Biochemist: A loop tyrosine, touched by both antibody chains, stands out on our target, an ankyrin repeat domain-containing protein from Gammaproteobacteria.

The target sequence is: MIGHKWKEYGFDRLFDAVLFSPELVPTMIKDEPELLKCENYAGETVLQFFSLEGKLDIVDLLLQCGAVADEWSIYFASEMGHLDVILMLFESGGVPNVRACKNAFMRSNPKKFKAKQMRKLFNSYGYEWRPKSLHEL

The starting antibody Fv is: VH: EVQLVQSGAEVKKPGSSVKVSCKASGGTFRSYLYSWVRQAPGQGLEWMGVINPLKDFTNYAQKFQGRVTITADESTSTAYMELSSLRSEDTAVYYCARESRGPDGRFSWGQGTLVTVSS VL: NFMLTQPHSVSESPGKTVTISCTRSSGNFRIYYAQWYQQRPGSAPTTVIYENNKRPSGVPDRFSGSIDSSSNSASLTISGLKTEDEADYYCQSVSFDEGVVVFGGGTKLTVL

Predicted starting complex, target first:
């Protein structure tokens, strides 16, 4: 009855709630703040999962409930080019790994207009998005 | 266009270990999850475990916990599965499968690696 | 762990429609999506449906998927059956908390 039971109920409960009972989420998190840190089978929190999926309303709800706009959430939203989610994560105080985000985004060969939008978004928050990477990876 | 190329077939004795490789091309290696799935002759598909190279995170099916080790080498874009203490019932085709997080289909499958365990 | 239950076999005539069911024992397909794989003898599986009802590029639109949340089942429907559709079909899903990926037992489709 140890960590397995809590892990089993944590991610799934929050995941189901944000999809089908979002009005309950603030109370659930107030009662069990650790739900925000529960991870799925791939080591991803609910915030990270929905940042990747680009679900702005769910990301907003989680952030309002105290989720931390962590580097992984920004990375996943950047990889998929979800400008609206990235903006919201920045507004919540999220600090990106700029080089990682740029490399992840650029691997998809984005159209020039979308790449320009990403650069402007990062630059507008003071995060330097340079044309060339100084690092391999 | 995803390609997962696995190492060749192996014949092993009971009690030994096998390590199967899966070299990925197409896309960025660390952006995907890599699962290992086996299929004994005439049987269904059985999931063994997964690696998330980005977060350096692994998760194993309970049946294989303690016998399976899944690793990845980003520099060669290769995932590995090692199964120890082999038994005759471990005779199977071992597949690697890349799980996409995007909209283009969940699993892309390697060609499979036959591992035969016989005395 | 949860289970995915499929019929062992189904058969139908060319040009007709067949539906293969997949019932999930716990958790729900509304959040734990179903994937469907086709496997011909001697070949690796290939994806024909992902995320309950989406087709990868190159899969004919006569392949379709659906879920029924009340019975907690997923279905693969193949219309306009062709002899080339004769294969084994596997459903697959996950449980995030249990940390598992589960395949159904597989269904052998025979096109008579």
């Amino acid at each position: 009855m140890i960590g397995h039971k809590w892990k089993e109920y944590g991610f799934d409960r929050l995941f189901d709630a944000v999809l089908f009972s979002p009005e309950l989420v603030p109370t659930m998190i107030k009662d069990e703040p650790e739900l925000l840190k529960c991870e799925n089978y791939a080591g991803e929190t609910v915030l990270q999962f929905f940042s990747l999926e680009g679900k702005l309303d769910i990301v907003d709800l989680l952030l309002q409930c105290g989720a931390v706009a962590d580097e992984w959430s920004i990375y996943f939203a950047s990889e998929m080019g979800h400008l609206d989610v990235i903006l919201m994560l920045f507004e919540s105080g999220g600090v990106p790994n700029v080089r990682a985000c740029k490399n992840a985004f650029m691997r998809s060969n984005p159209k020039k207009f979308k790449a320009k939008q990403m650069r402007k978004l990062f630059n507008s928050y003071g995060y330097e998005w340079r044309p060339k990477s100084l690092h391999e990876l | 266009e995803v390609q997962l190329v696995q190492s060749g077939a192996e014949v092993k004795k009971p009690g030994s270990s096998v390590k199967v490789s899966c070299k990925a091309s197409g896309g960025t290696f660390r952006s995907y999850l890599y699962s290992w799935v086996r299929q004994a002759p005439g049987q269904g598909l059985e999931w063994m475990g997964v690696i998330n190279p980005l977060k350096d995170f692994t998760n194993y099916a309970q049946k294989f916990q303690g016998r399976v080790t899944i690793t990845a080498d980003e520099s060669t874009s290769t995932a590995y599965m090692e199964l120890s203490s082999l038994r005759s019932e471990d005779t199977a085709v071992y597949y690697c499968a890349r799980e996409s997080r995007g909209p283009d289909g969940r699993f892309s499958w390697g060609q499979g690696t036959l591992v035969t365990v016989s005395s | 762990n949860f289970m995915l239950t499929q019929p062992h076999s189904v058969s139908e005539s060319p040009g007709k429609t067949v539906t293969i069911s997949c019932t999930r024992s716990s958790g729900n397909f509304r959040i734990y999506y179903a994937q469907w794989y086709q496997q011909r003898p001697g070949s690796a599986p290939t994806t024909v449906i992902y995320e309950n009802n989406k087709r990868p590029s190159g899969v004919p639109d006569r392949f379709s998927g659906s879920i029924d949340s009340s019975s907690n089942s997923a279905s693969l429907t193949i219309s306009g059956l062709k002899t080339e559709d004769e294969a084994d079909y596997y459903c697959q899903s996950v449980s995030f908390d249990e940390g598992v990926v589960v395949f159904g037992g597989g269904t052998k489709l025979t096109v008579l």

How should I read the comparisons?

Structural biologist: Both the structures and the changes in binding are computed by a model, not measured. Each candidate is compared with the parent, the best design so far. Numbering is sequential along each chain.

Biochemist: What happens with light-chain Phe96→Gln and Asp97→Gln?

Structural biologist: The pair ranks worse. In the parent, the phenylalanine nestles among target Phe11, Phe15, Tyr41 and Phe49, while the aspartate hydrogen-bonds to the backbone of target Phe11 and Asp12. The candidate cannot be placed reliably, so its contacts are unknown.

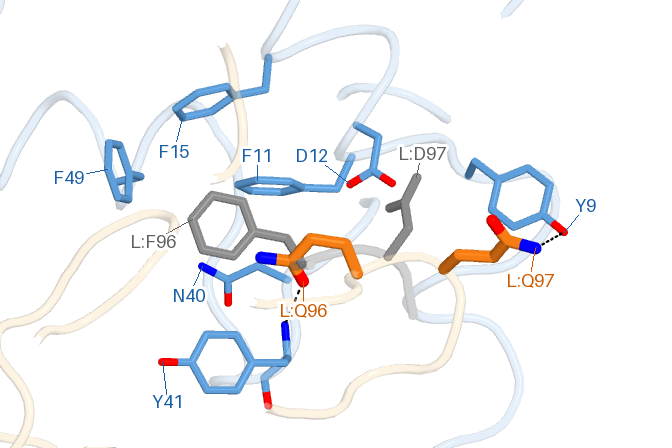
Light-chain Phe96→Gln and Asp97→Gln near target Phe11, Asp12 and Tyr41, with old side chains gray, new ones orange and target residues blue. In every panel, a dashed line is a polar contact in that particular model; the text counts only contacts that most of the models share.

Biochemist: And light-chain Ile31→Val?

Structural biologist: It is predicted to impair binding. Isoleucine covers target Phe15, Asp16 and Phe20. Valine may fill that space less well, but there is no dependable structure to check.

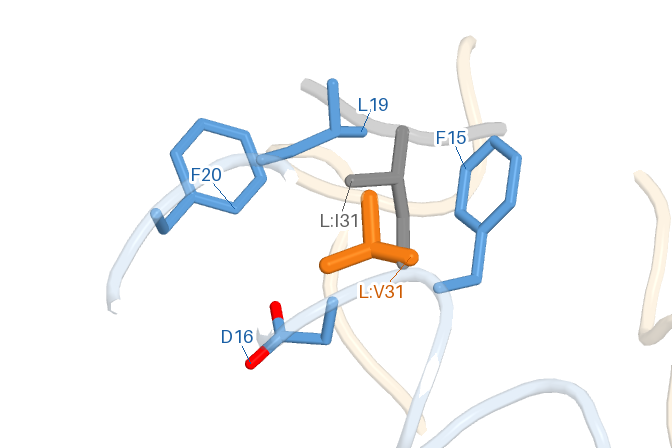
Light-chain Ile31→Val beside target Phe15, Asp16 and Phe20.

Biochemist: What about heavy-chain Phe57→Asn and Pro103→Tyr?

Structural biologist: This ranks far better and becomes the parent. Where proline has no steady contact, tyrosine reaches from CDR-H3 to target Phe15, Phe49 and Phe50, and its backbone hydrogen-bonds to target Glu53. The asparagine keeps only target Ala42 of the old ring's partners. Covering the aromatic patch plausibly helps, though the mutations share the credit.

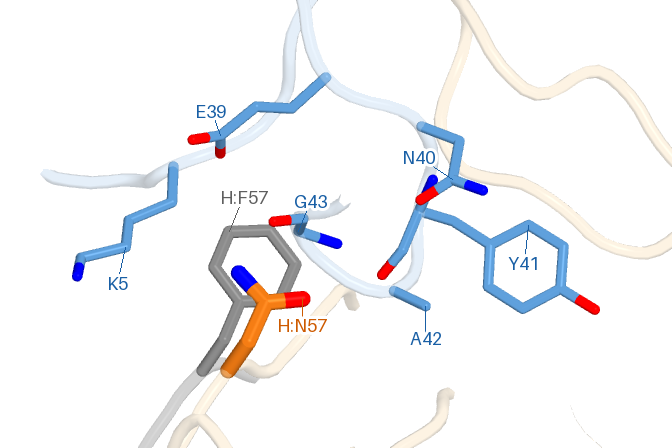
Heavy-chain Phe57→Asn beside target Tyr41, Ala42 and Gly43.

Biochemist: Heavy-chain Leu33→Ile with light-chain Arg30→Tyr?

Structural biologist: That ranks far worse. Isoleucine keeps leucine's contacts with target Tyr41 and Ala42. Tyrosine still meets target Phe20 but cannot make arginine's salt bridge to target Asp16, a likely cost.

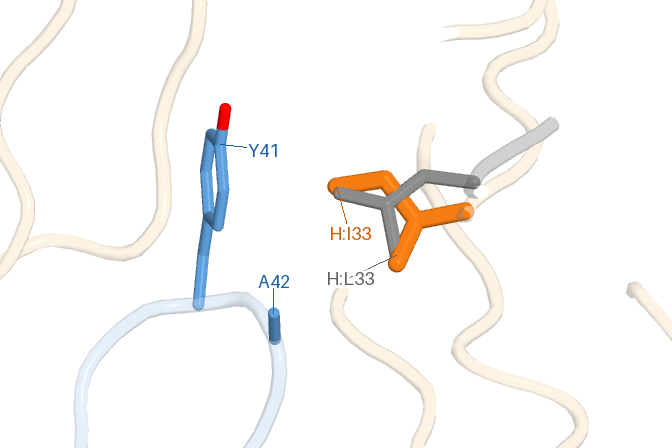
Heavy-chain Leu33→Ile beside target Tyr41 and Ala42.

Biochemist: How do light-chain Ile31→Leu and Phe96→Thr fare?

Structural biologist: They are predicted to impair binding. Leucine loses target Phe20. Threonine gains a hydrogen bond to target Asp12 but gives up target Phe11, Phe15 and Phe49, probably a poor exchange on so hydrophobic a surface.

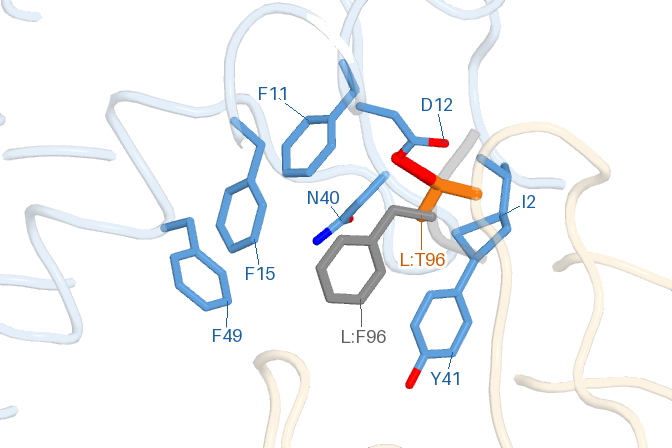
Light-chain Phe96→Thr among target Phe11, Asp12, Phe15 and Phe49.

Biochemist: And heavy-chain Glu99→Gly with light-chain Phe96→Tyr?

Structural biologist: The candidate ranks worse. Tyrosine preserves the ring's contacts, while glycine removes a hydrogen bond to target Tyr41. Either that loss or burying the new hydroxyl could be responsible.

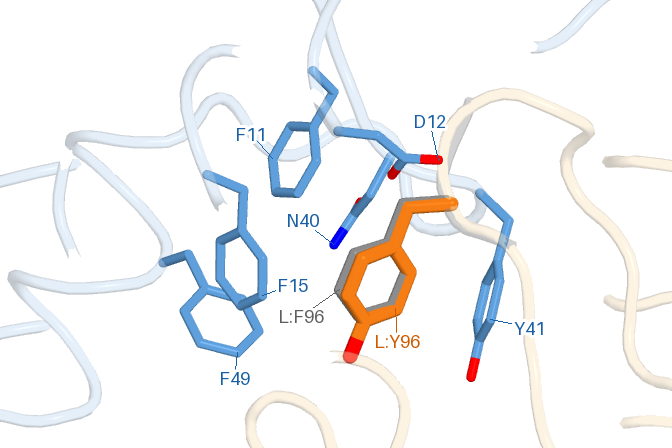
Light-chain Phe96→Tyr among target Phe11, Phe15 and Tyr41.

Biochemist: What of heavy-chain Leu54→Gly and light-chain Asp97→Pro?

Structural biologist: They are predicted to impair binding severely, and no trustworthy arrangement emerges. Glycine removes the side chain lying against target Trp72, Tyr75 and Phe76. Proline lacks the carboxylate that suits the target backbone from Gly10 to Asp12. Both losses could matter.

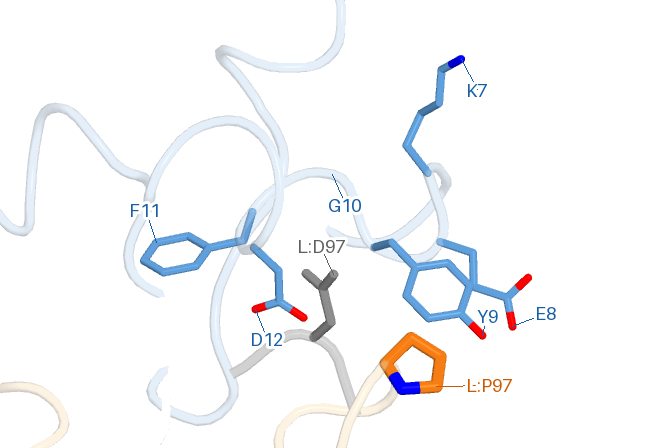
Light-chain Asp97→Pro beside target Gly10, Phe11 and Asp12.

Biochemist: Heavy-chain Tyr103→Trp?

Structural biologist: It ranks about level, so tyrosine stays. Tryptophan keeps the same partners and adds target Leu19, suggesting that either ring covers this patch adequately.

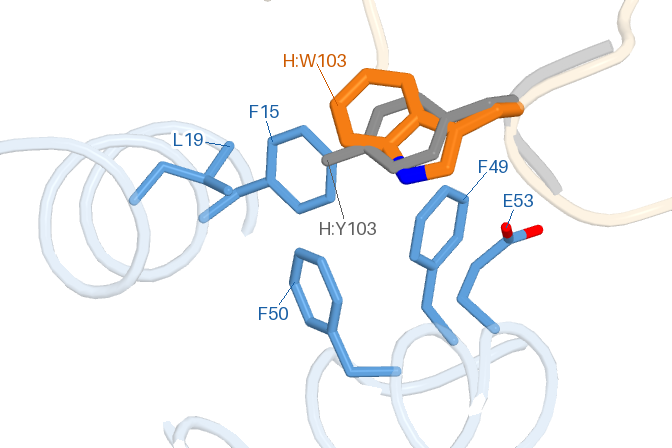
Heavy-chain Tyr103→Trp among target Phe15, Leu19, Phe49 and Phe50.

Biochemist: How about heavy-chain Arg101→Tyr with light-chain Ile31→Met?

Structural biologist: That combination ranks far worse. The parent's arginine forms salt bridges with target Glu44 and Glu79, which neutral tyrosine cannot replace. The modelled complex is too uncertain to show what either new residue does.

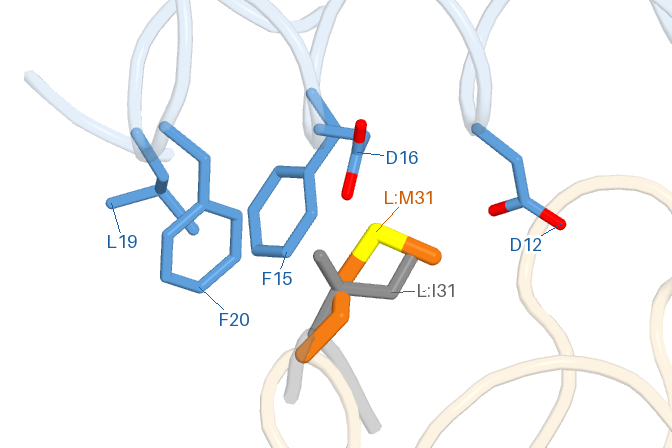
Light-chain Ile31→Met beside target Phe15, Asp16 and Phe20.

Biochemist: And light-chain Ile31→Leu alone?

Structural biologist: Predicted binding is essentially unchanged, and the parent stays. Leucine holds target Phe15 and Asp16 while losing Phe20. This points to light-chain Phe96→Thr as the costly half of the earlier pair.

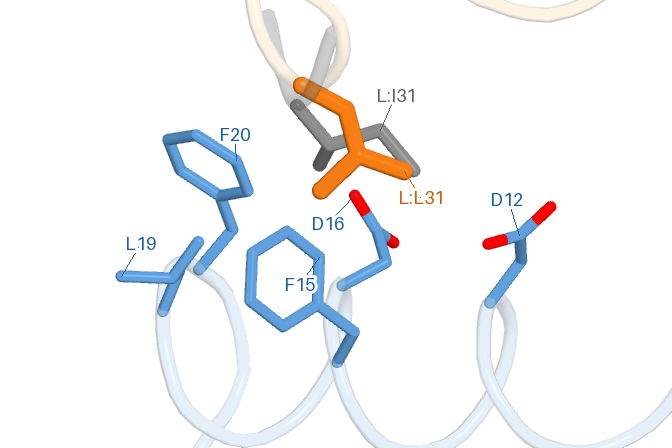
Light-chain Ile31→Leu beside target Phe15, Asp16 and Phe20.

Biochemist: What does heavy-chain Arg30→Ile do?

Structural biologist: It is predicted to improve binding and is carried forward. This CDR-H1 arginine sits close to target Arg107, positive against positive. Isoleucine only grazes target Tyr75, so the gain probably comes from relieving repulsion.

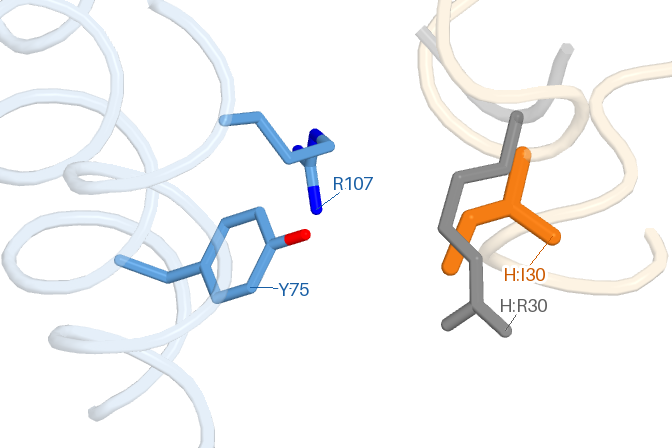
Heavy-chain Arg30→Ile near target Tyr75 and Arg107.

Biochemist: Heavy-chain Thr28→Ala and Arg101→Asn?

Structural biologist: Together they rank far worse. Alanine scarcely reaches target Arg107, where threonine rests, and asparagine forfeits the salt bridge to target Glu44. Heavy-chain Tyr103 also loses target Phe50 and Glu53, suggesting a disturbance along CDR-H3.

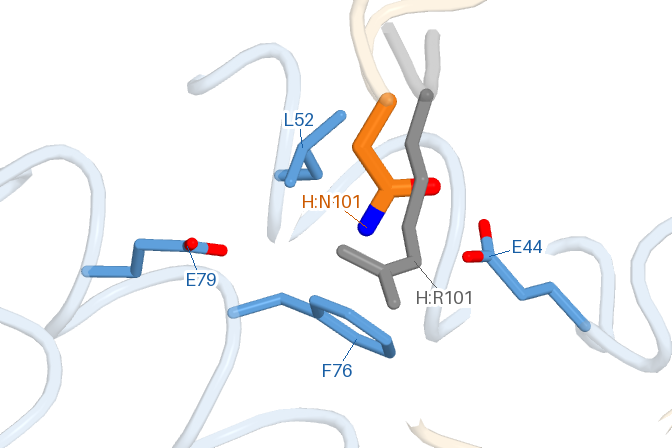
Heavy-chain Arg101→Asn near target Glu44, Phe76 and Glu79.

Biochemist: What if heavy-chain Arg101→Asn comes with light-chain Ile31→Val?

Structural biologist: This also ranks far worse. Valine retains isoleucine's partners, but the salt bridge disappears again, and heavy-chain Tyr103 loses target Phe15 and Phe50. Removing arginine is the common thread, although valine carries a penalty alone in the starting design.

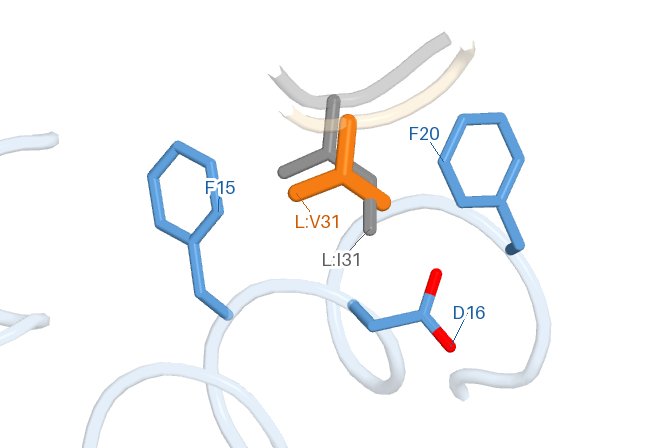
Light-chain Ile31→Val near target Phe15, Asp16 and Phe20.

Biochemist: And heavy-chain Leu54→Val with light-chain Gly99→Lys?

Structural biologist: They are predicted to improve binding, giving a new parent. Valine still meets target Trp72, Tyr75 and Phe76. Lysine lies along target Asn40 and Tyr41, where glycine hardly makes contact, and heavy-chain Glu99 and light-chain Val94 also close against that tyrosine. This may outweigh losing the bridge from heavy-chain Arg101 to target Glu44 and the contact of light-chain Phe96 with target Phe49. Neither mutation can be credited alone.

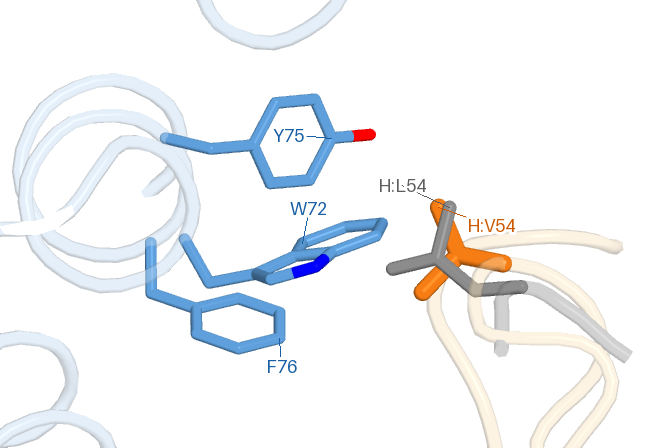
Heavy-chain Leu54→Val beside target Trp72, Tyr75 and Phe76.

Biochemist: Heavy-chain Leu33→Pro with light-chain Arg30→His?

Structural biologist: Predicted binding is greatly impaired. Proline withdraws from target Tyr41 and only brushes Ala42. Histidine, like tyrosine earlier, keeps target Phe20 without the salt bridge to Asp16. Heavy-chain Tyr103 also loses target Glu53, so several causes are plausible.

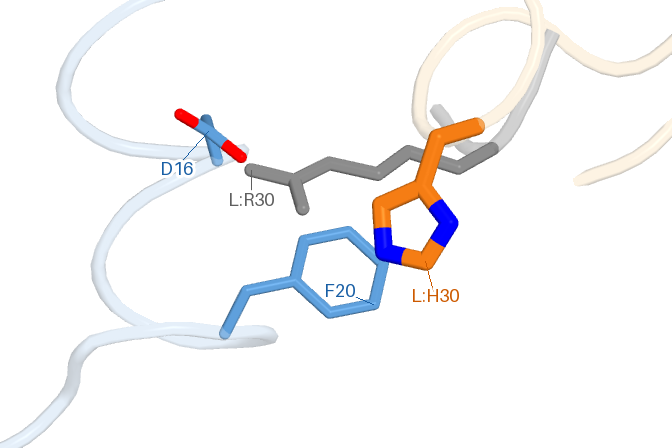
Light-chain Arg30→His beside target Asp16 and Phe20.

Biochemist: What about heavy-chain Ser31→His and light-chain Phe96→Leu?

Structural biologist: They rank far worse. Histidine preserves the hydrogen bond to target Glu79. Leucine gains a backbone hydrogen bond with target Tyr41 but loses Phe15, and the packing around that tyrosine thins. These shifts do not clearly explain so large a drop.

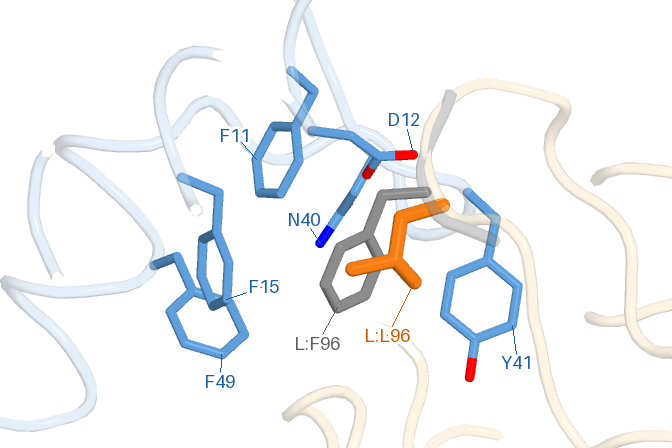
Light-chain Phe96→Leu among target Phe11, Phe15 and Tyr41.

Biochemist: Which design ranks best overall?

Structural biologist: The one carrying heavy-chain Arg30→Ile, Leu54→Val, Phe57→Asn and Pro103→Tyr with light-chain Gly99→Lys. It ranks far better than the start, and its interface is confidently predicted.

Its sequence is: VH: EVQLVQSGAEVKKPGSSVKVSCKASGGTFISYLYSWVRQAPGQGLEWMGVINPVKDNTNYAQKFQGRVTITADESTSTAYMELSSLRSEDTAVYYCARESRGYDGRFSWGQGTLVTVSS VL: NFMLTQPHSVSESPGKTVTISCTRSSGNFRIYYAQWYQQRPGSAPTTVIYENNKRPSGVPDRFSGSIDSSSNSASLTISGLKTEDEADYYCQSVSFDEKVVVFGGGTKLTVL

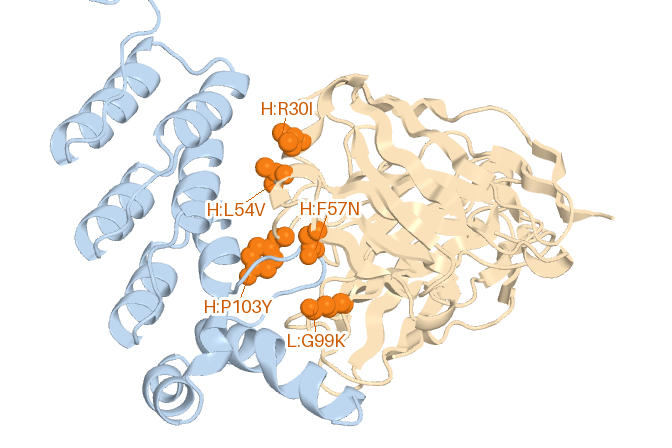
The whole final complex, with the target pale blue, the binder pale orange and side chains that differ from the start as orange spheres.

Biochemist: So what does this target want from a binder?

Structural biologist: The predictions favor aromatic rings on its phenylalanine-rich helices: phenylalanine at light-chain 96 and tyrosine or tryptophan at heavy-chain 103, supported by isoleucine or leucine at light-chain 31. They favor enclosing target Tyr41, here with heavy-chain Leu33, Asn57 and Glu99 and light-chain Lys99, and keeping an aliphatic side chain at heavy-chain 54 against target Trp72, Tyr75 and Phe76.

Among charged residues, they favor light-chain Arg30 facing target Asp16, heavy-chain Arg101 near target Glu44 and Glu79, and light-chain Asp97 bonding to the target backbone. Much of this rests on paired mutations, so individual contributions remain inferences. They disfavor a positive charge at heavy-chain 30 beside target Arg107, shortening light-chain 31 to valine, and candidates that drop either salt-bridging arginine or the ring at light-chain 96.